A phenylalanine in a short helix marks the binding site on this bacterial ThiamineS protein. Hydrophobic neighbors surround it, and nearby strands add aromatic rings and arginines.

Target: MGTIELRGFGPLQKKLLEKGYSFPATVEIEENLTGYALLERLDISKNQVEAVFINGIVEGLSHPISPGDRVALLPPGTPGPYRVFLGIIQKKES

Starting minibinder: SKKKRMKMIEKVMDMMAEVDLSPYSDDDLELLGDIIIYRMETDVGEEYSKKEKNLVRKGLRIAKSAQKQGKSPKEIKRILKRAVKEFNQ

That phenylalanine is target F85. The 89-residue binder meets it with helix 1, while helix 2 reaches across to target F9 and F53. All structures and effects here come from comparing computed models, not from measurement. Each step mutates the current lead, the best binder so far.

## Step 1: Positions 15 and 39

What happens with M15R in helix 1 and R39A in helix 2?

Prediction: The pair is highly advantageous and is carried forward. Where M15 touched target Y82 and F85, R15 lies along V84, F85 and I88. A39 gives up arginine's hydrogen bond to the target L86 backbone and nestles against L86 and I89. The binder shifts, and its K11 gains a hydrogen bond to the target I88 backbone. Alanine may let helix 2 settle closer, though neither mutation is tested alone.

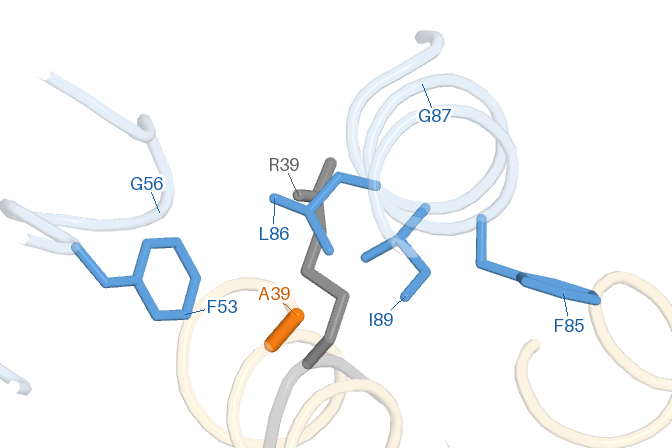
R39A near target F85, L86 and I89, with the old side chain gray, the new one orange and target residues blue. Throughout, dashed lines are the polar contacts of just the one model drawn; only those that persist from model to model count as bonds in the text.

## Step 2: Positions 36 and 43

Do the conservative helix 2 mutations I36V and D43E matter?

Prediction: This better predicted binder becomes the current lead. V36 still touches target F85, and E43 keeps the contact with target I89 and salt bridge to K92. Binder L60 newly reaches F85, but the contacts offer no clear explanation.

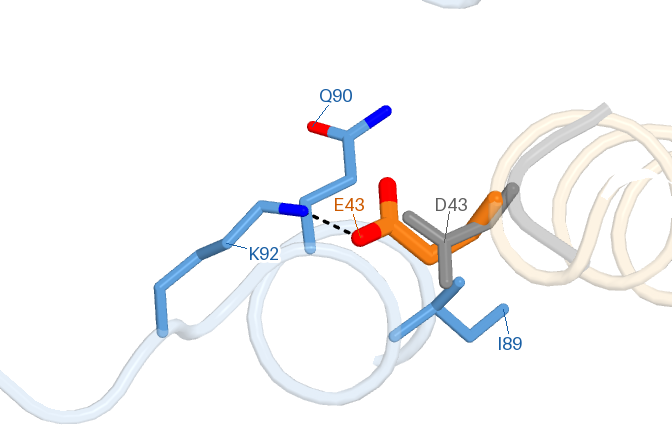
D43E beside target I89 and K92.

## Step 3: Positions 15 and 43

How do R15L and E43R fare?

Prediction: They are severely damaging. L15 trades target V84 and I88 for Y82. R43 loses the salt bridge to target K92, bonding instead to the backbone of F85 and L86, and binder K11 loses its hydrogen bond. Repulsion from K92 may contribute.

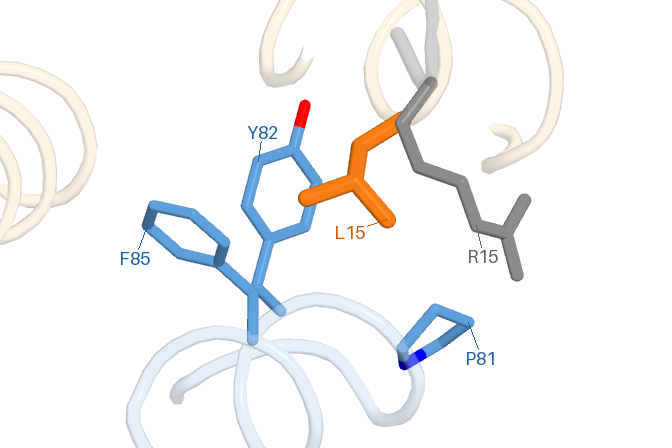
R15L near target Y82 and F85, with the old binder laid onto the new pose.

## Step 4: Positions 11 and 38

What follows from K11N in helix 1 and Y38D in helix 2?

Prediction: The result is a poorer predicted binder. The shorter N11 only grazes target I88, losing the backbone bond. D38 forms salt bridges with target R7 and R70 but abandons F53 and A72, suggesting that charge pairing cannot cover these losses.

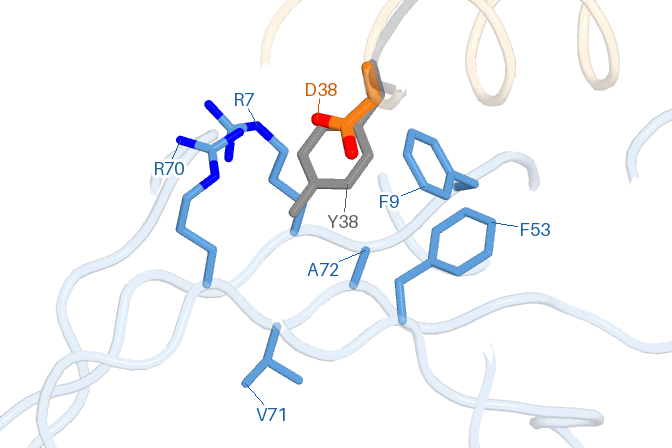
Y38D among target R7, F9, F53 and R70.

## Step 5: Positions 39 and 41

What if A39R restores arginine to helix 2, alongside E41Q?

Prediction: The change is very damaging. R39 keeps contact with target L86 and I89 and bonds to the G56 backbone, but binder T42 loses G56, while Y38 and Q41 lose target R70. The long arginine probably crowds its neighbors.

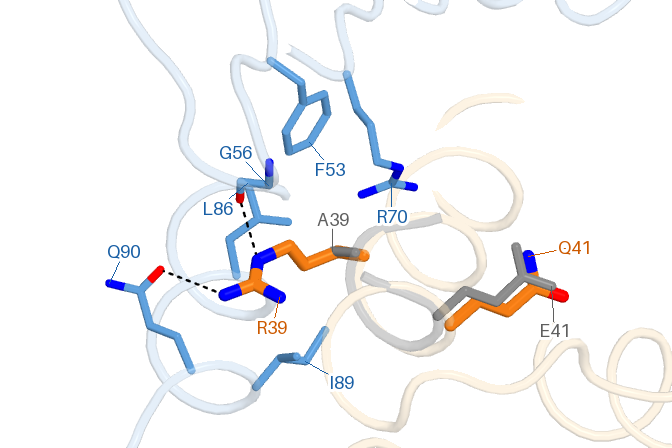
A39R and E41Q near target G56, R70 and L86.

## Step 6: Positions 38 and 43

How does helix 2 take the amides of Y38N and E43Q?

Prediction: This is a much poorer predicted binder. N38 hydrogen-bonds to target R70 but no longer covers R7, F53 or A72. Neutral Q43 retains target I89 without the K92 salt bridge. Either loss could matter.

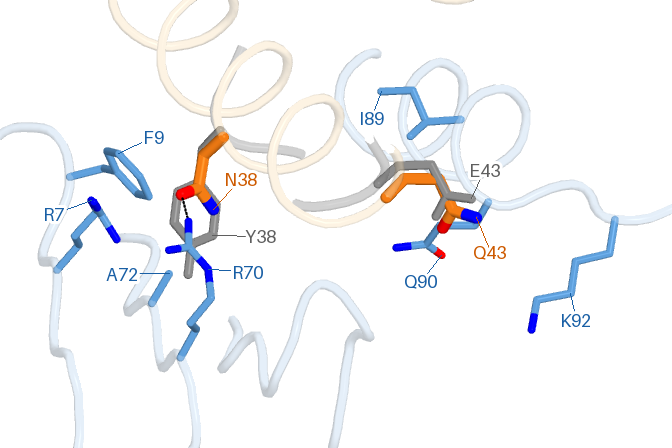
Y38N and E43Q near target F9, R70, I89 and K92.

## Step 7: Positions 24, 32 and 36

What about Y24M in the loop, with L32F and V36L in helix 2?

Prediction: Together they are strongly damaging. Each position keeps its partners, and F32 adds target P81. However, binder R15 loses target V84, and binder L60 loses F85. Extra bulk around F85 may disturb the fit.

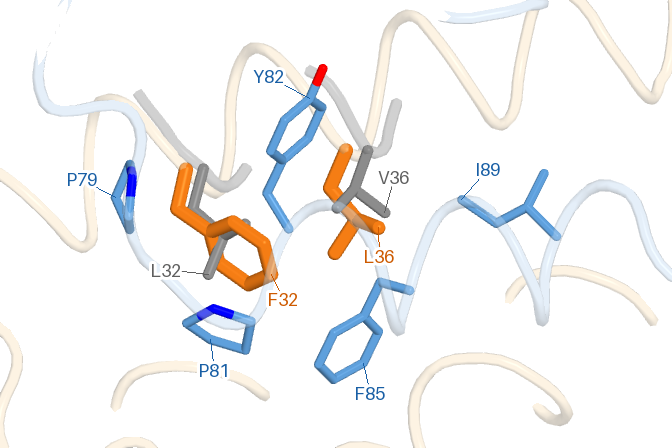
L32F and V36L against target P81, Y82 and F85.

## Step 8: Positions 24 and 35

What do Y24A in the loop and I35L in helix 2 do?

Prediction: They give a far poorer predicted binder. A24 loses target P79 and P81, although binder L21 picks up P81. L35 exchanges target F53 and T78 for L74. Aromatic rings stack well on prolines, so removing tyrosine is a plausible cost.

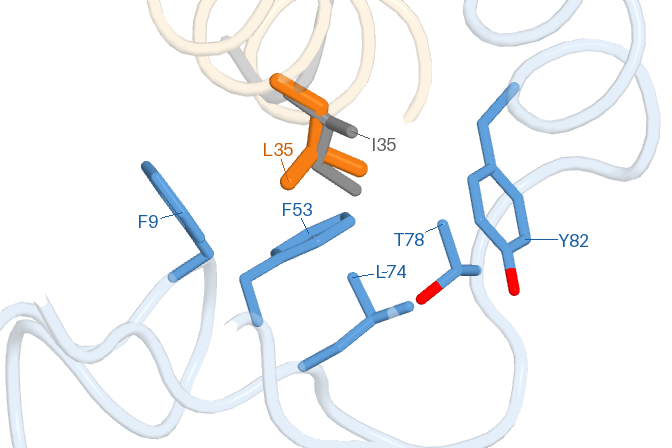
I35L among target F9, F53, L74 and Y82.

## Step 9: Positions 11, 21 and 39

How do K11S, the loop mutation L21I, and A39I combine?

Prediction: The combination is heavily damaging. S11 no longer holds target I88, while I21 gains target P81 and I39 adds F53. The lost backbone bond, or a branched side chain crowding position 39, may outweigh these additions.

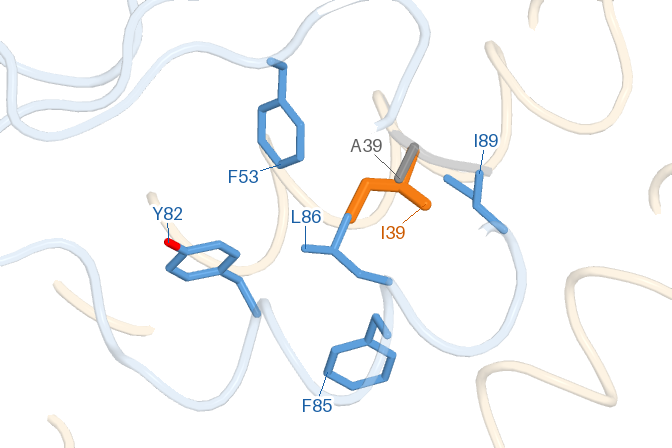
A39I beside target F53, L86 and I89.

## Step 10: Positions 38 and 39

What comes of the adjacent mutations Y38D and A39Y?

Prediction: The variant is a much poorer predicted binder and cannot be placed reliably on the target. Its contacts are therefore unknown, though tyrosine may not fit alanine's space beside target L86 and I89.

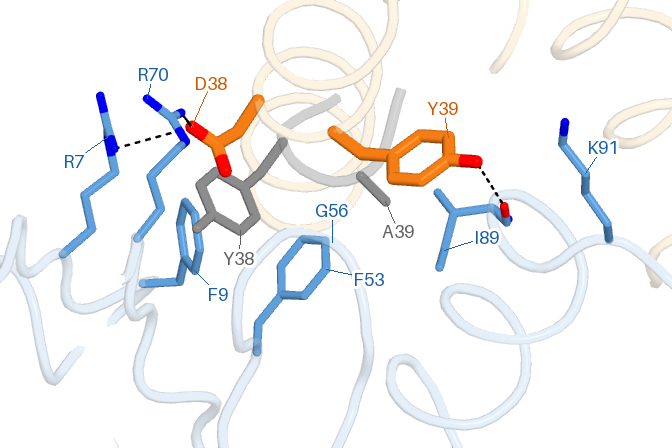
Y38D and A39Y with target F9, F53, R70 and I89.

## Step 11: Positions 31 and 38

How does Y38D behave with L31I, also in helix 2?

Prediction: This pairing is severely damaging. I31 leaves target F9, T78 and P79 for P75. D38 keeps target F9 and forms a salt bridge with R7, but loses F53, R70 and A72. Both mutations probably leave hydrophobic surface less covered.

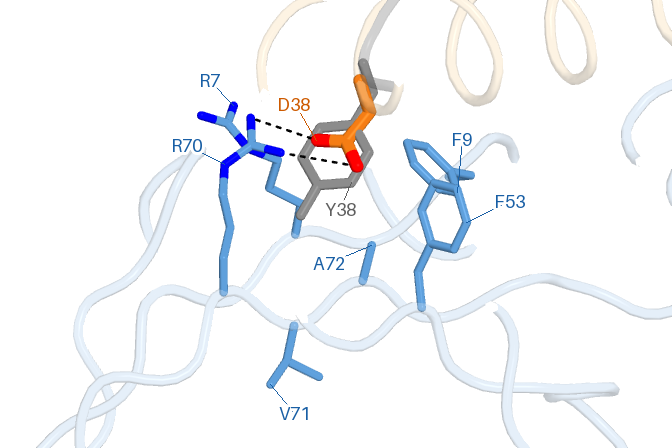
Y38D facing target R7, F9 and F53.

## Step 12: Positions 28 and 34

What is the effect of removing negative charge from helix 2 with D28S and D34N?

Prediction: Both together are tolerated, with essentially no change, and the current lead stays. N34 still rests on target F9. S28 now only brushes target P79, which binder L31 also loses. Neither charge appears essential.

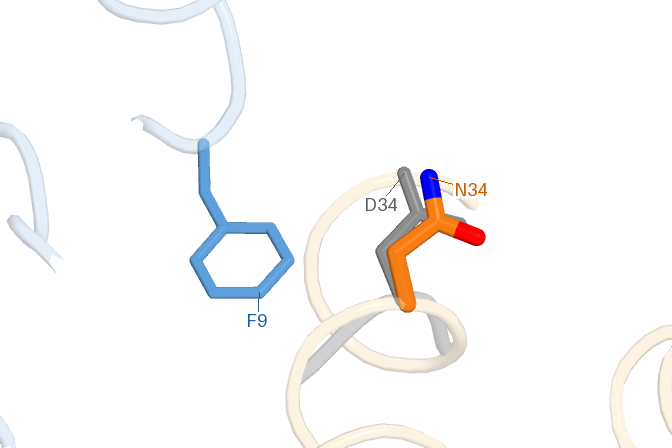
D34N beside target F9.

## Step 13: Positions 16, 38 and 42

What happens with M16Y in helix 1, plus Y38W and T42R in helix 2?

Prediction: These are highly damaging, leaving no dependable binding arrangement. Previously, M16 touched target F85, Y38 covered the target's strands, and T42 hydrogen-bonded to target R70. All three replacements are larger, so crowding is possible, but no contacts confirm it.

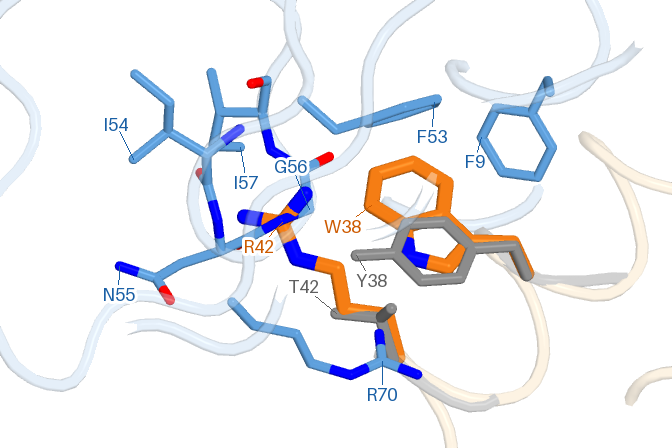
Y38W and T42R near target F53, G56 and R70, with the variant laid onto the earlier design's pose.

## Step 14: Positions 38, 56 and 71

What about Y38L, with V56L in helix 3 and K71A in a loop?

Prediction: This far better predicted binder becomes the current lead. L38 retains target R7, F9, F53 and R70, releasing A72. Binder I35 gains target L86, A39 gains F53, and T42 moves from G56 to N55, while binder L60 loses F85. Compact, hydrophobic leucine may seat helix 2 more snugly. Binder L56 and A71 make no lasting target contact but could act through the fold, so credit remains shared.

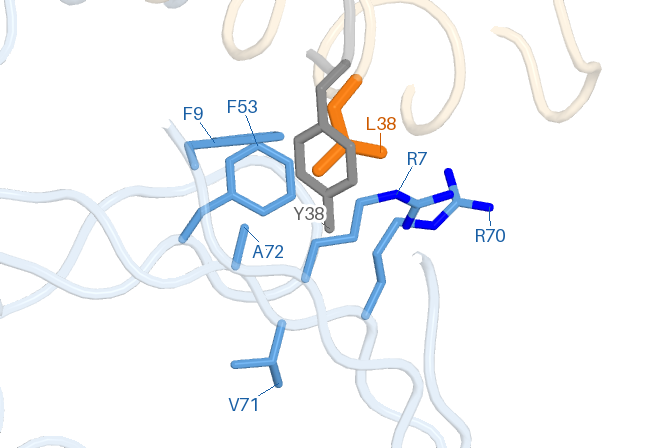
Y38L among target R7, F9, F53 and R70.

## Step 15: Positions 36 and 43

How do V36W and E43M fare in helix 2?

Prediction: They are very damaging, and the binder's placement becomes uncertain. V36 had touched target F85, and E43 target I89. Tryptophan may be too large here, but there are no reliable new contacts to judge by.

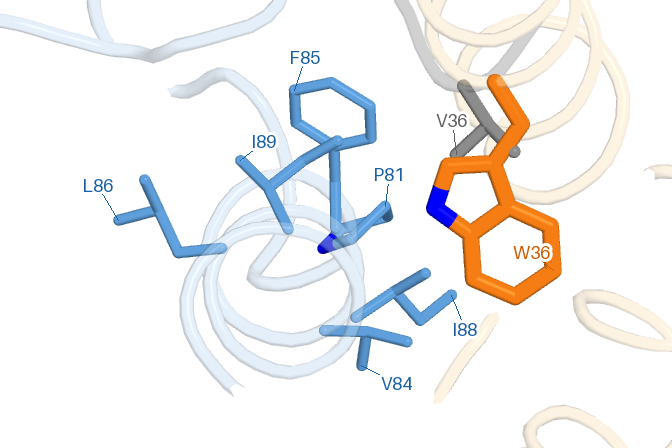
V36W with target V84, F85 and I89.

## Step 16: Positions 11, 24 and 41

What results from K11M, Y24V and E41Q?

Prediction: A much poorer predicted binder emerges. M11 still touches target I88 but lacks the amino group that bonded to the I88 and K91 backbone. V24 keeps target P79 and P81, and Q41 loses a faint contact with target R70. Binder R15 also loses target V84 and F85, and I35 loses L86. Lysine's bonds may have steadied helix 1.

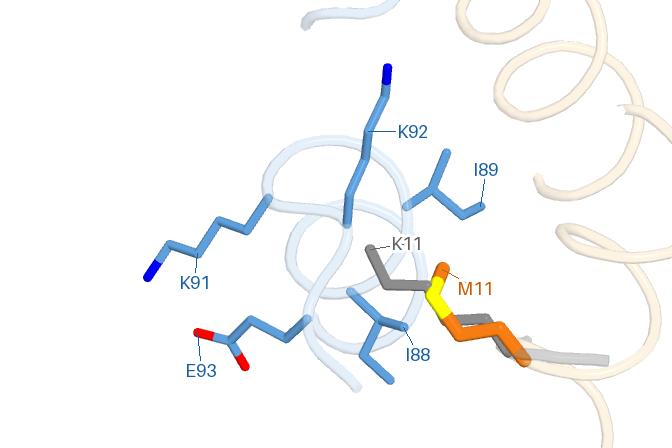
K11M near target I88 and K91.

## What the target wants

The best design comes from step 14 and carries M15R, I36V, Y38L, R39A, D43E, V56L and K71A. It is a far better predicted binder than the start, with a confidently modelled interface.

Final minibinder: SKKKRMKMIEKVMDRMAEVDLSPYSDDDLELLGDIVILAMETEVGEEYSKKEKNLLRKGLRIAKSAQKQGASPKEIKRILKRAVKEFNQ

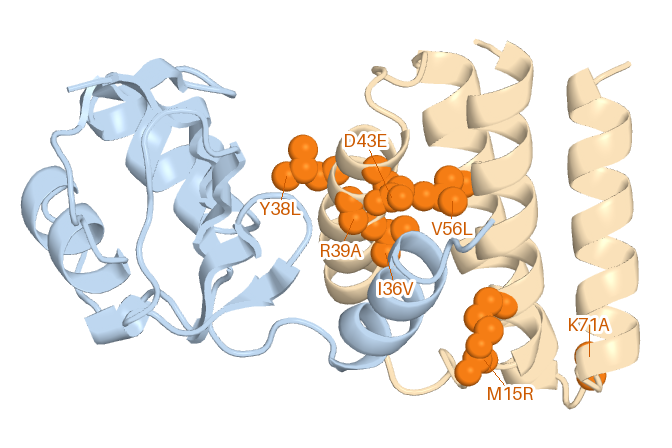
The final complex, with the target pale blue, the binder pale orange and side chains that differ from the start as orange spheres.

The predictions favor closely fitted hydrophobic contact, although mutations always came in groups, so individual preferences are inferences. On the target's helix, they favor binder R15 along V84, F85 and I88, modestly sized L32 and V36 against F85, and K11 donating hydrogen bonds to the backbone. Binder Y24 suits target P79 and P81.

Toward the target's strands, they favor aliphatic binder residues L31, I35 and L38 around F9, a tiny A39 against F53 and L86, and T42 hydrogen-bonding to R70. Glutamate is preferred at binder position 43, beside target I89.

They disfavor short polar residues or tryptophan at binder position 38, added bulk at 36 or 39, and replacement of K11 or Y24. New salt bridges to the target's arginines are not predicted to make up for lost hydrophobic cover.